Our starting design is a helical minibinder of 78 residues, modelled against inosine-5'-monophosphate dehydrogenase. Every structure and every change in binding described here is a computed prediction, and none has been measured.

The target sequence: MTVRSILDTKGHQIMSVEPSAKLSAAVKLLGERKIGAVLVMDQGRIEGILSERDVVRVLGERGAGALDEPVSAVMTRKVVSCRESDTVSGIMEMMTTGKFRHLPVVEDGKVVGLISIGDIVKWRVQEYELEQEALRDYIKTA

The starting binder: SNLPDFFSPEMIARKLDLARQVARQYPNIKTLTDDDMVKIAKMVAEFFGLKDKDDAYNHLNAVLDILLYVYENEPYLQ

The binder's third helix supplies much of the interface. Its N61 hydrogen-bonds to target H102 and S116, its D65 pairs with target R53, and its Y57, L60 and L64 lie along the target helix that carries I117, V121 and V125. The binder's second helix meets that same target helix, while its N-terminal loop rests around target V27 and G31.

We compare each variant with the best design so far, which we call the reference.

## Variant 1: A62->R

A62->R, in the binder's third helix: probably a neutral change in predicted binding. The alanine only grazes target E52. We might imagine an arginine pairing with that glutamate, but the variant has no reliable pose to support the idea. We keep the starting design as the reference.

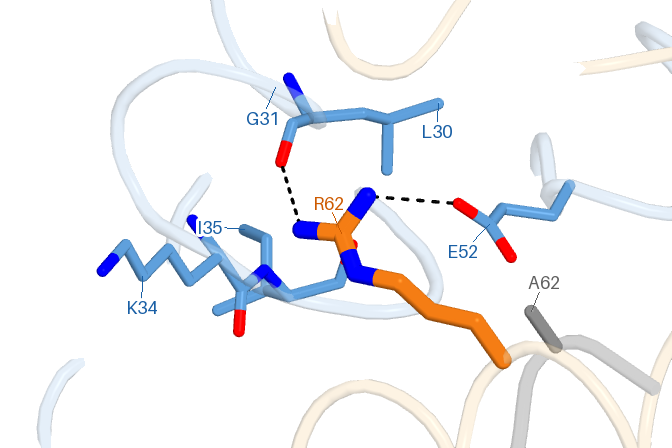
A62->R, with the old side chain in gray, the new one in orange, and target L30, G31, K34, I35 and E52 in blue. In every panel, a dashed line is a polar contact in that particular model; the text counts only contacts that most of the models share.

## Variant 2: A62->N

A62->N is likely a setback for predicted binding. Where alanine brushes target E52, the asparagine cannot be placed with confidence. Size alone is a poor explanation, since the larger arginine is tolerated. Perhaps a side chain that branches near the backbone is harder to accommodate than a long, flexible one.

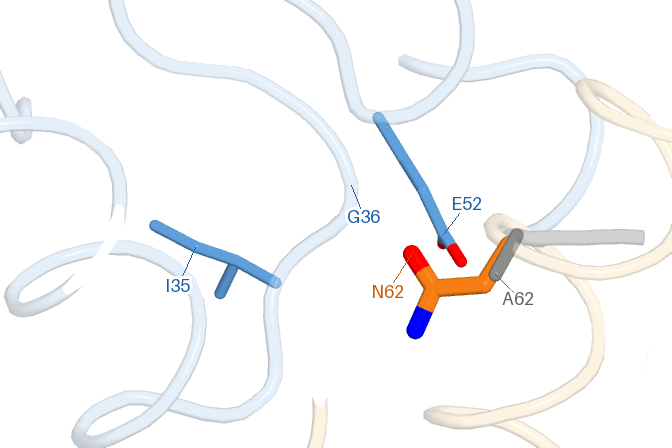
A62->N beside target I35, G36 and E52.

## Variant 3: Y57->Q

Y57->Q is predicted to weaken binding to the target. This third-helix tyrosine lies against target K122 and V125, where a ring can cover both the valine and the hydrocarbon stem of the lysine. Glutamine's contacts are uncertain, but it plausibly offers too little nonpolar surface for that job.

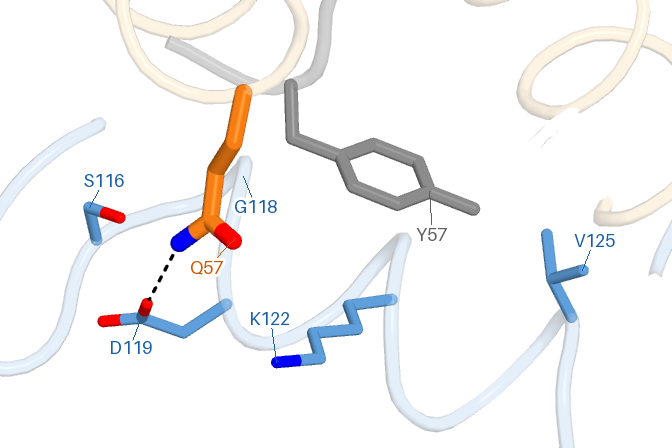
Y57->Q with target S116, G118, D119, K122 and V125.

## Variant 4: Y57->W

It would seem that Y57->W leaves predicted affinity for the target lower. Tryptophan keeps an aromatic face, yet we get no dependable picture of it taking over the contacts with target K122 and V125. The site may need tyrosine's particular dimensions as well as its ring chemistry.

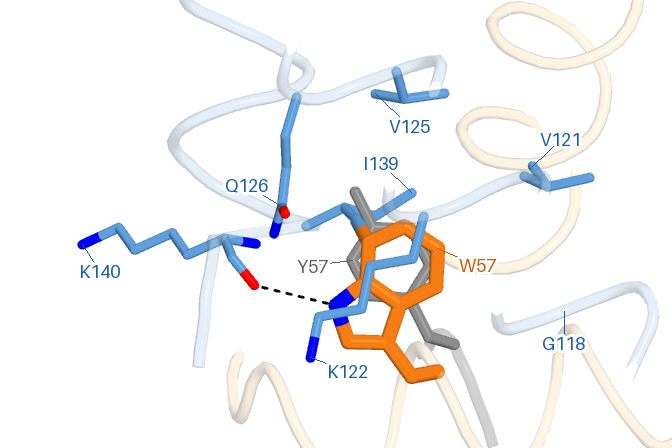
Y57->W among target residues including V121, K122, V125 and Q126.

## Variant 5: P4->V

P4->V, in the N-terminal loop: probably a worse binder, by prediction. The proline sits against V27, K28 and G31 on a target helix, and with valine the pose is unresolved. Both residues are nonpolar, so what goes missing may be the way proline's ring restrains the loop.

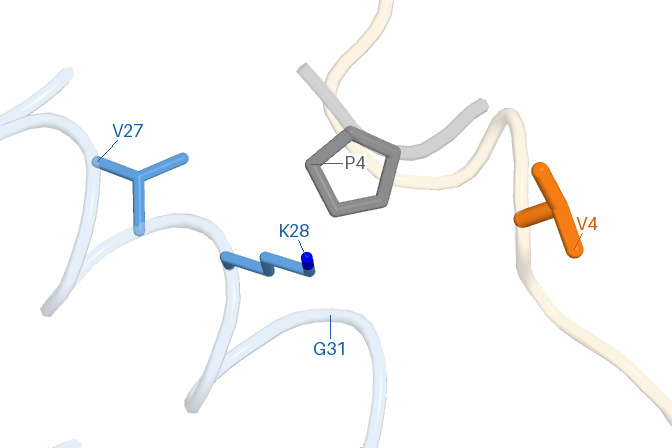
P4->V laid onto the reference pose, near target V27, K28 and G31.

## Variant 6: D65->E

D65->E is likely a step backward in computed binding. From the third helix, the aspartate hydrogen-bonds to target S51 and the backbone of target E52 and R53, and forms a salt bridge with that arginine. Glutamate keeps the charge but adds a carbon. Its placement is uncertain, though we can infer that the extra reach spoils a closely matched geometry.

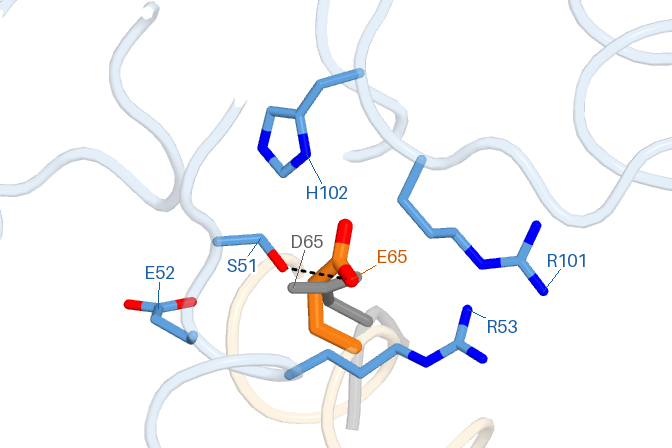
D65->E with target S51, E52, R53, R101 and H102.

## Variant 7: A23->K

A23->K weakens modelled binding to the target. This alanine, in the binder's first helix, has no persistent contact with the target, and the lysine variant yields no trustworthy pose. The contacts do not explain this result.

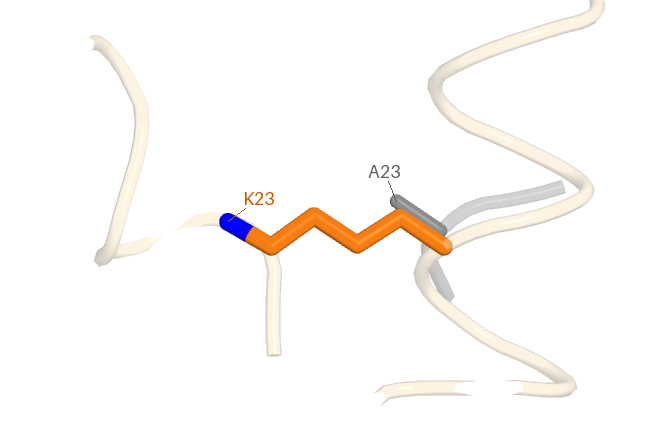
A23->K, with no target residue close enough to draw.

## Variant 8: Y69->K

Y69->K appears to leave predicted affinity lower. The tyrosine, on the third helix, rests against target R53 and R57, and aromatic rings make good partners for arginine. We cannot say where lysine settles, but removing the ring and bringing a positive charge toward two others is a plausible cost.

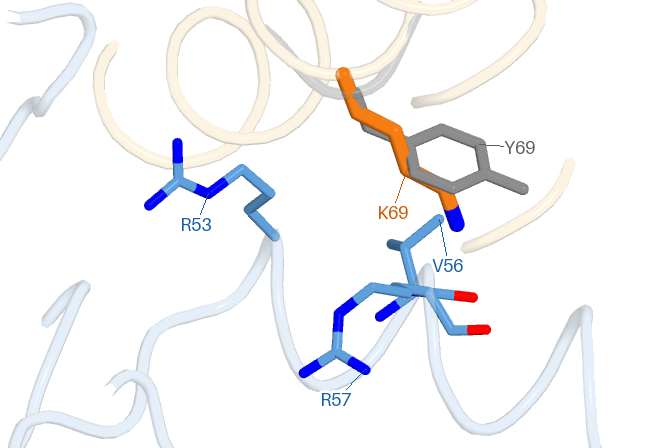
Y69->K superimposed on the reference pose, with target R53, V56 and R57.

## Variant 9: L64->I

L64->I, also in the third helix: probably a poorer binder, as modelled. Leucine touches target I117 with its side chain and hydrogen-bonds to target R101 through its backbone. Isoleucine is equally large but branches closer to the main chain, which could disturb either contact. Without a firm pose, that remains an inference.

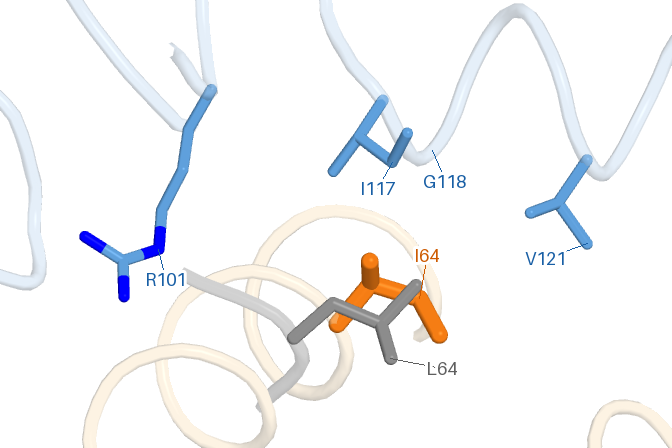
L64->I near target R101, I117, G118 and V121.

## Variant 10: L60->Q

L60->Q is likely a loss for predicted binding. This third-helix leucine makes a hydrophobic contact with target V121. The new arrangement is unclear, but a valine side chain offers an amide no hydrogen bonds, so glutamine may give up water and get little in return.

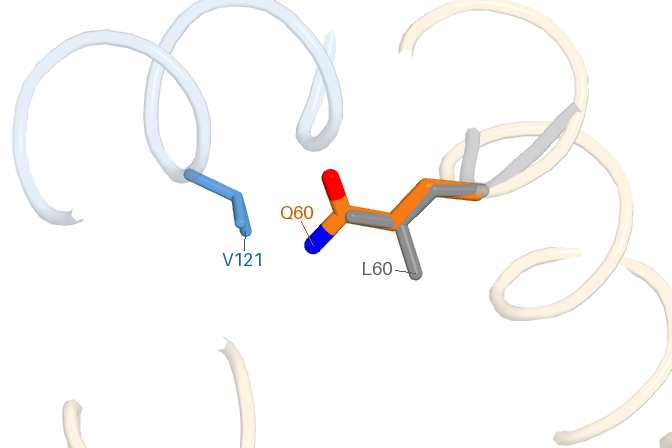
L60->Q placed on the reference pose, next to target V121.

## Variant 11: D65->Y

D65->Y is expected to weaken binding. It removes the carboxylate that engages target S51, E52 and R53, and no convincing pose emerges for the bulky, neutral ring. Taken with the glutamate variant, this suggests that the site wants a side chain both short and acidic. Our reference is still the starting design.

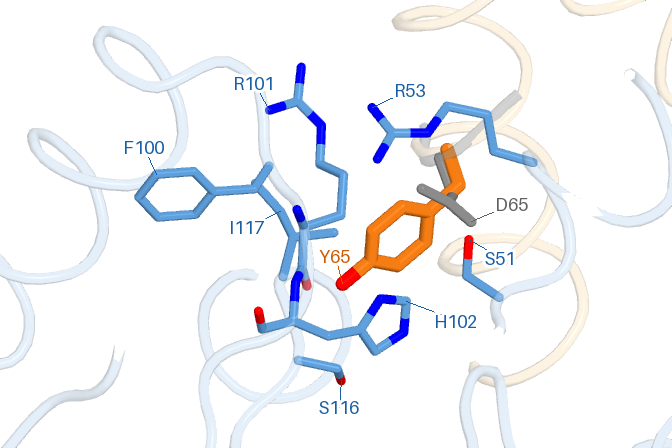
D65->Y laid onto the reference pose, among target residues including S51, R53, R101 and H102.

## Variant 12: D34->I

It would seem that D34->I leaves predicted affinity far higher. The aspartate, in the binder's second helix, forms a salt bridge with target R124. Isoleucine gives up that pairing, nestles against the same arginine and also reaches target M92. Methionine and the stem of an arginine can form a nonpolar patch, and covering it is apparently worth more than the salt bridge.

Other contacts shift too. Binder M37 gains target I117, and binder K15 and I66 pack against target E52, while binder F7 loses target V55 and binder D65 loses its packing against target H102. We carry D34->I forward in the new reference.

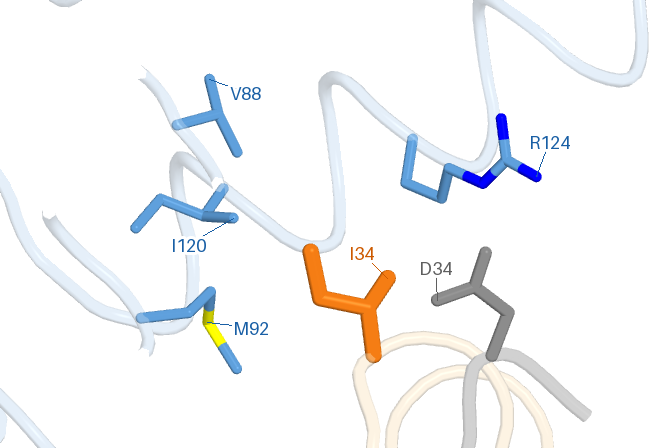
D34->I with target V88, M92, I120 and R124.

## Variant 13: M37->Y

M37->Y, in the second helix: probably a worse binder than the new reference, by prediction. Tyrosine keeps methionine's contacts with target M92, I117 and V121, and adds a hydrogen bond to target T96. Binder F6, F7 and L64 also gain some packing.

However, binder N61 loses its hydrogen bond to target H102 and its packing against target G118, and binder K15 no longer packs against target E52. The rigid ring may buy its local gain at the expense of the fit elsewhere, so methionine stays.

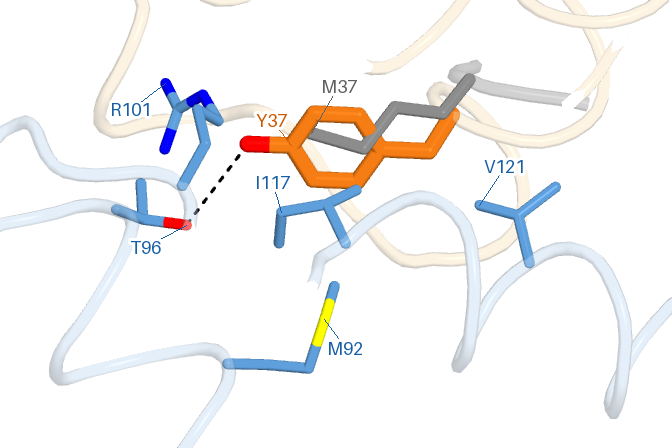
M37->Y among target M92, T96, R101, I117 and V121.

## Variant 14: Y57->V

Y57->V is likely a major setback for computed binding. In the current reference the tyrosine spans target V121, K122 and V125. Valine gives no clear pose and is presumably too short to cover that stretch. With glutamine and tryptophan also falling behind, tyrosine's shape seems to matter.

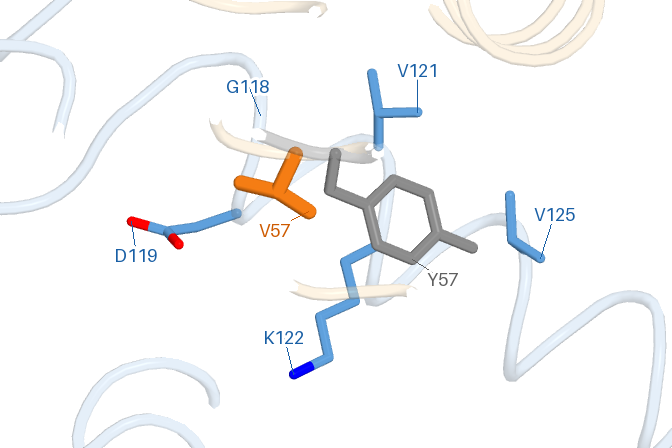
Y57->V beside target G118, D119, V121, K122 and V125.

## Variant 15: L68->G

L68->G greatly weakens predicted binding. The leucine fits among target R53, K99, F100 and R101, where a ring and long hydrocarbon stems can enclose it. Glycine has no side chain to put there and may also loosen the binder's third helix. Lacking a reliable structure, we cannot separate those effects.

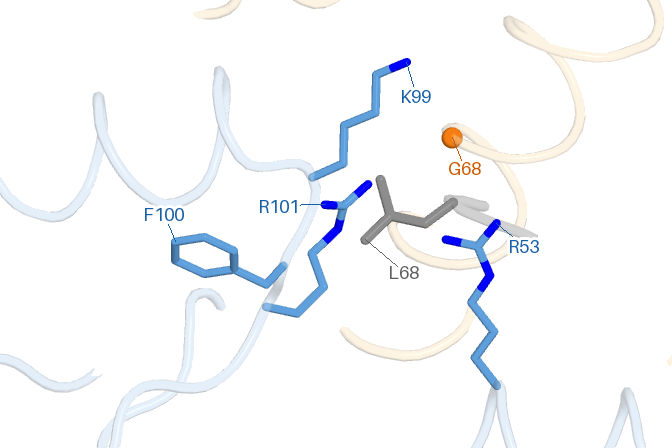
L68->G with target R53, K99, F100 and R101.

## Variant 16: V38->E

V38->E appears to leave modelled affinity much lower. This second-helix valine meets target V125, one nonpolar side chain against another. Glutamate's position is undetermined, but pressing a charge onto that surface would probably be costly.

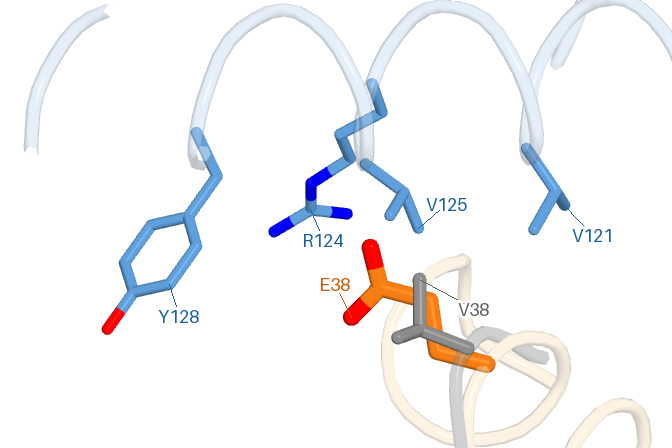
V38->E near target V121, R124, V125 and Y128.

## Variant 17: F7->M

F7->M, in the N-terminal loop: probably a better binder, as computed. Methionine keeps phenylalanine's contacts with target V27, L30, G31 and E52, and reaches target V55 as well. A flexible chain may follow this surface better than a flat ring does.

Binder F6 also gains contact with target G31 and K34, and binder D65 regains target H102, although binder L3 lets go of target L67. F7->M joins D34->I in the reference.

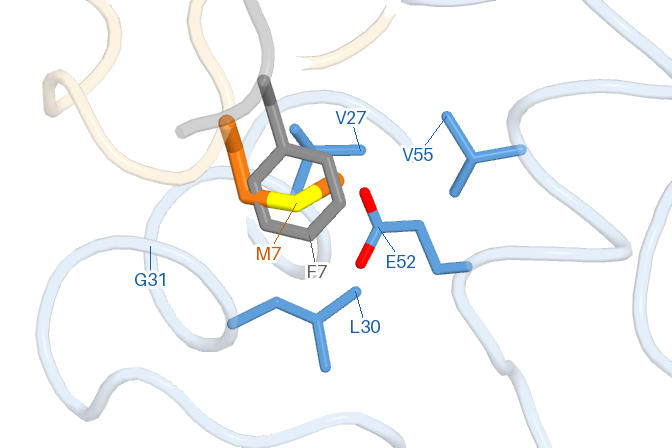
F7->M with target V27, L30, G31, E52 and V55.

## Variant 18: K30->E

K30->E is likely an improvement in predicted binding. The lysine, in the loop between the binder's first two helices, has no lasting contact with the target. Glutamate forms a salt bridge with target K99, so the gain plausibly comes from offering that lysine an opposite charge. We add this replacement to the reference.

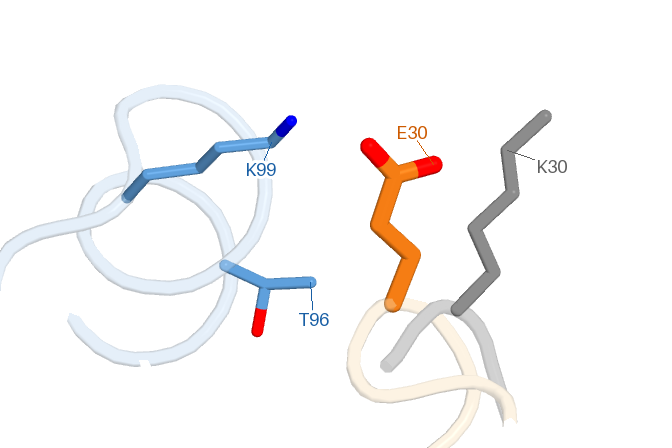
K30->E beside target T96 and K99.

## Variant 19: A62->L

A62->L is predicted to weaken binding sharply. Alanine makes only glancing contact with target E52, and the leucine variant has no secure pose. Like asparagine, leucine branches at its second side-chain carbon, so it may crowd a space that arginine can bend away from. We keep the alanine.

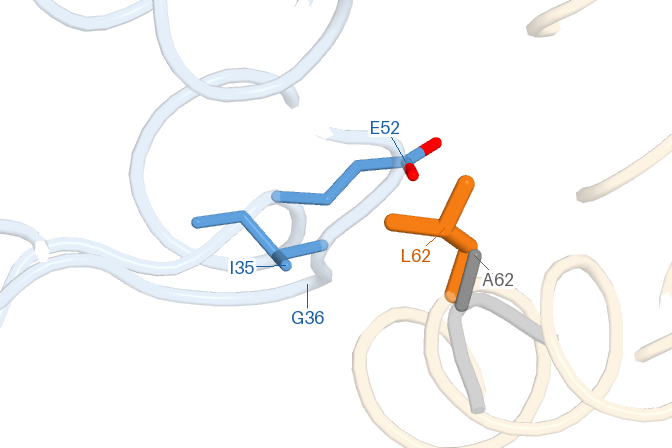
A62->L near target I35, G36 and E52.

## The design and its target

The best design in the series carries F7->M + K30->E + D34->I, and it is predicted to bind far better than the start, with a confidently modelled interface.

Its sequence: SNLPDFMSPEMIARKLDLARQVARQYPNIETLTIDDMVKIAKMVAEFFGLKDKDDAYNHLNAVLDILLYVYENEPYLQ

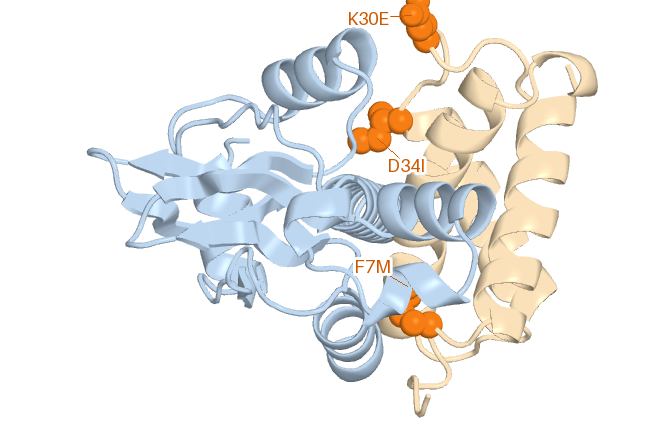
The whole final complex, with the target in pale blue, the binder in pale orange, and the side chains that differ from the start as orange spheres.

So what does this target want from a binder? Over target M92, I117, V121 and V125, the predictions favor well-fitted hydrophobic side chains: binder I34, M37 and V38 from the second helix, and Y57, L60 and L64 from the third. Toward target R53 and its neighbors, they favor leucine at binder position 68 and tyrosine at 69. In the binder's N-terminal loop, they prefer proline at 4 and a flexible methionine at 7.

The favored polar residues have specific partners. Binder D65 supplies a short acid for target S51 and R53, and binder E30 pairs with target K99. Binder N61 hydrogen-bonds to target H102 and S116, although no variant tests it directly.

The predictions argue against acids at binder positions 34 and 38, glutamine at 60, lysine at 23 or 69, and stripping the side chain from 68. They also disfavor asparagine or leucine at 62, where alanine suffices. Even replacements that look conservative, such as D65->E, L64->I and Y57->W, lower predicted affinity, so each side chain seems to need a matching shape as well as suitable chemistry.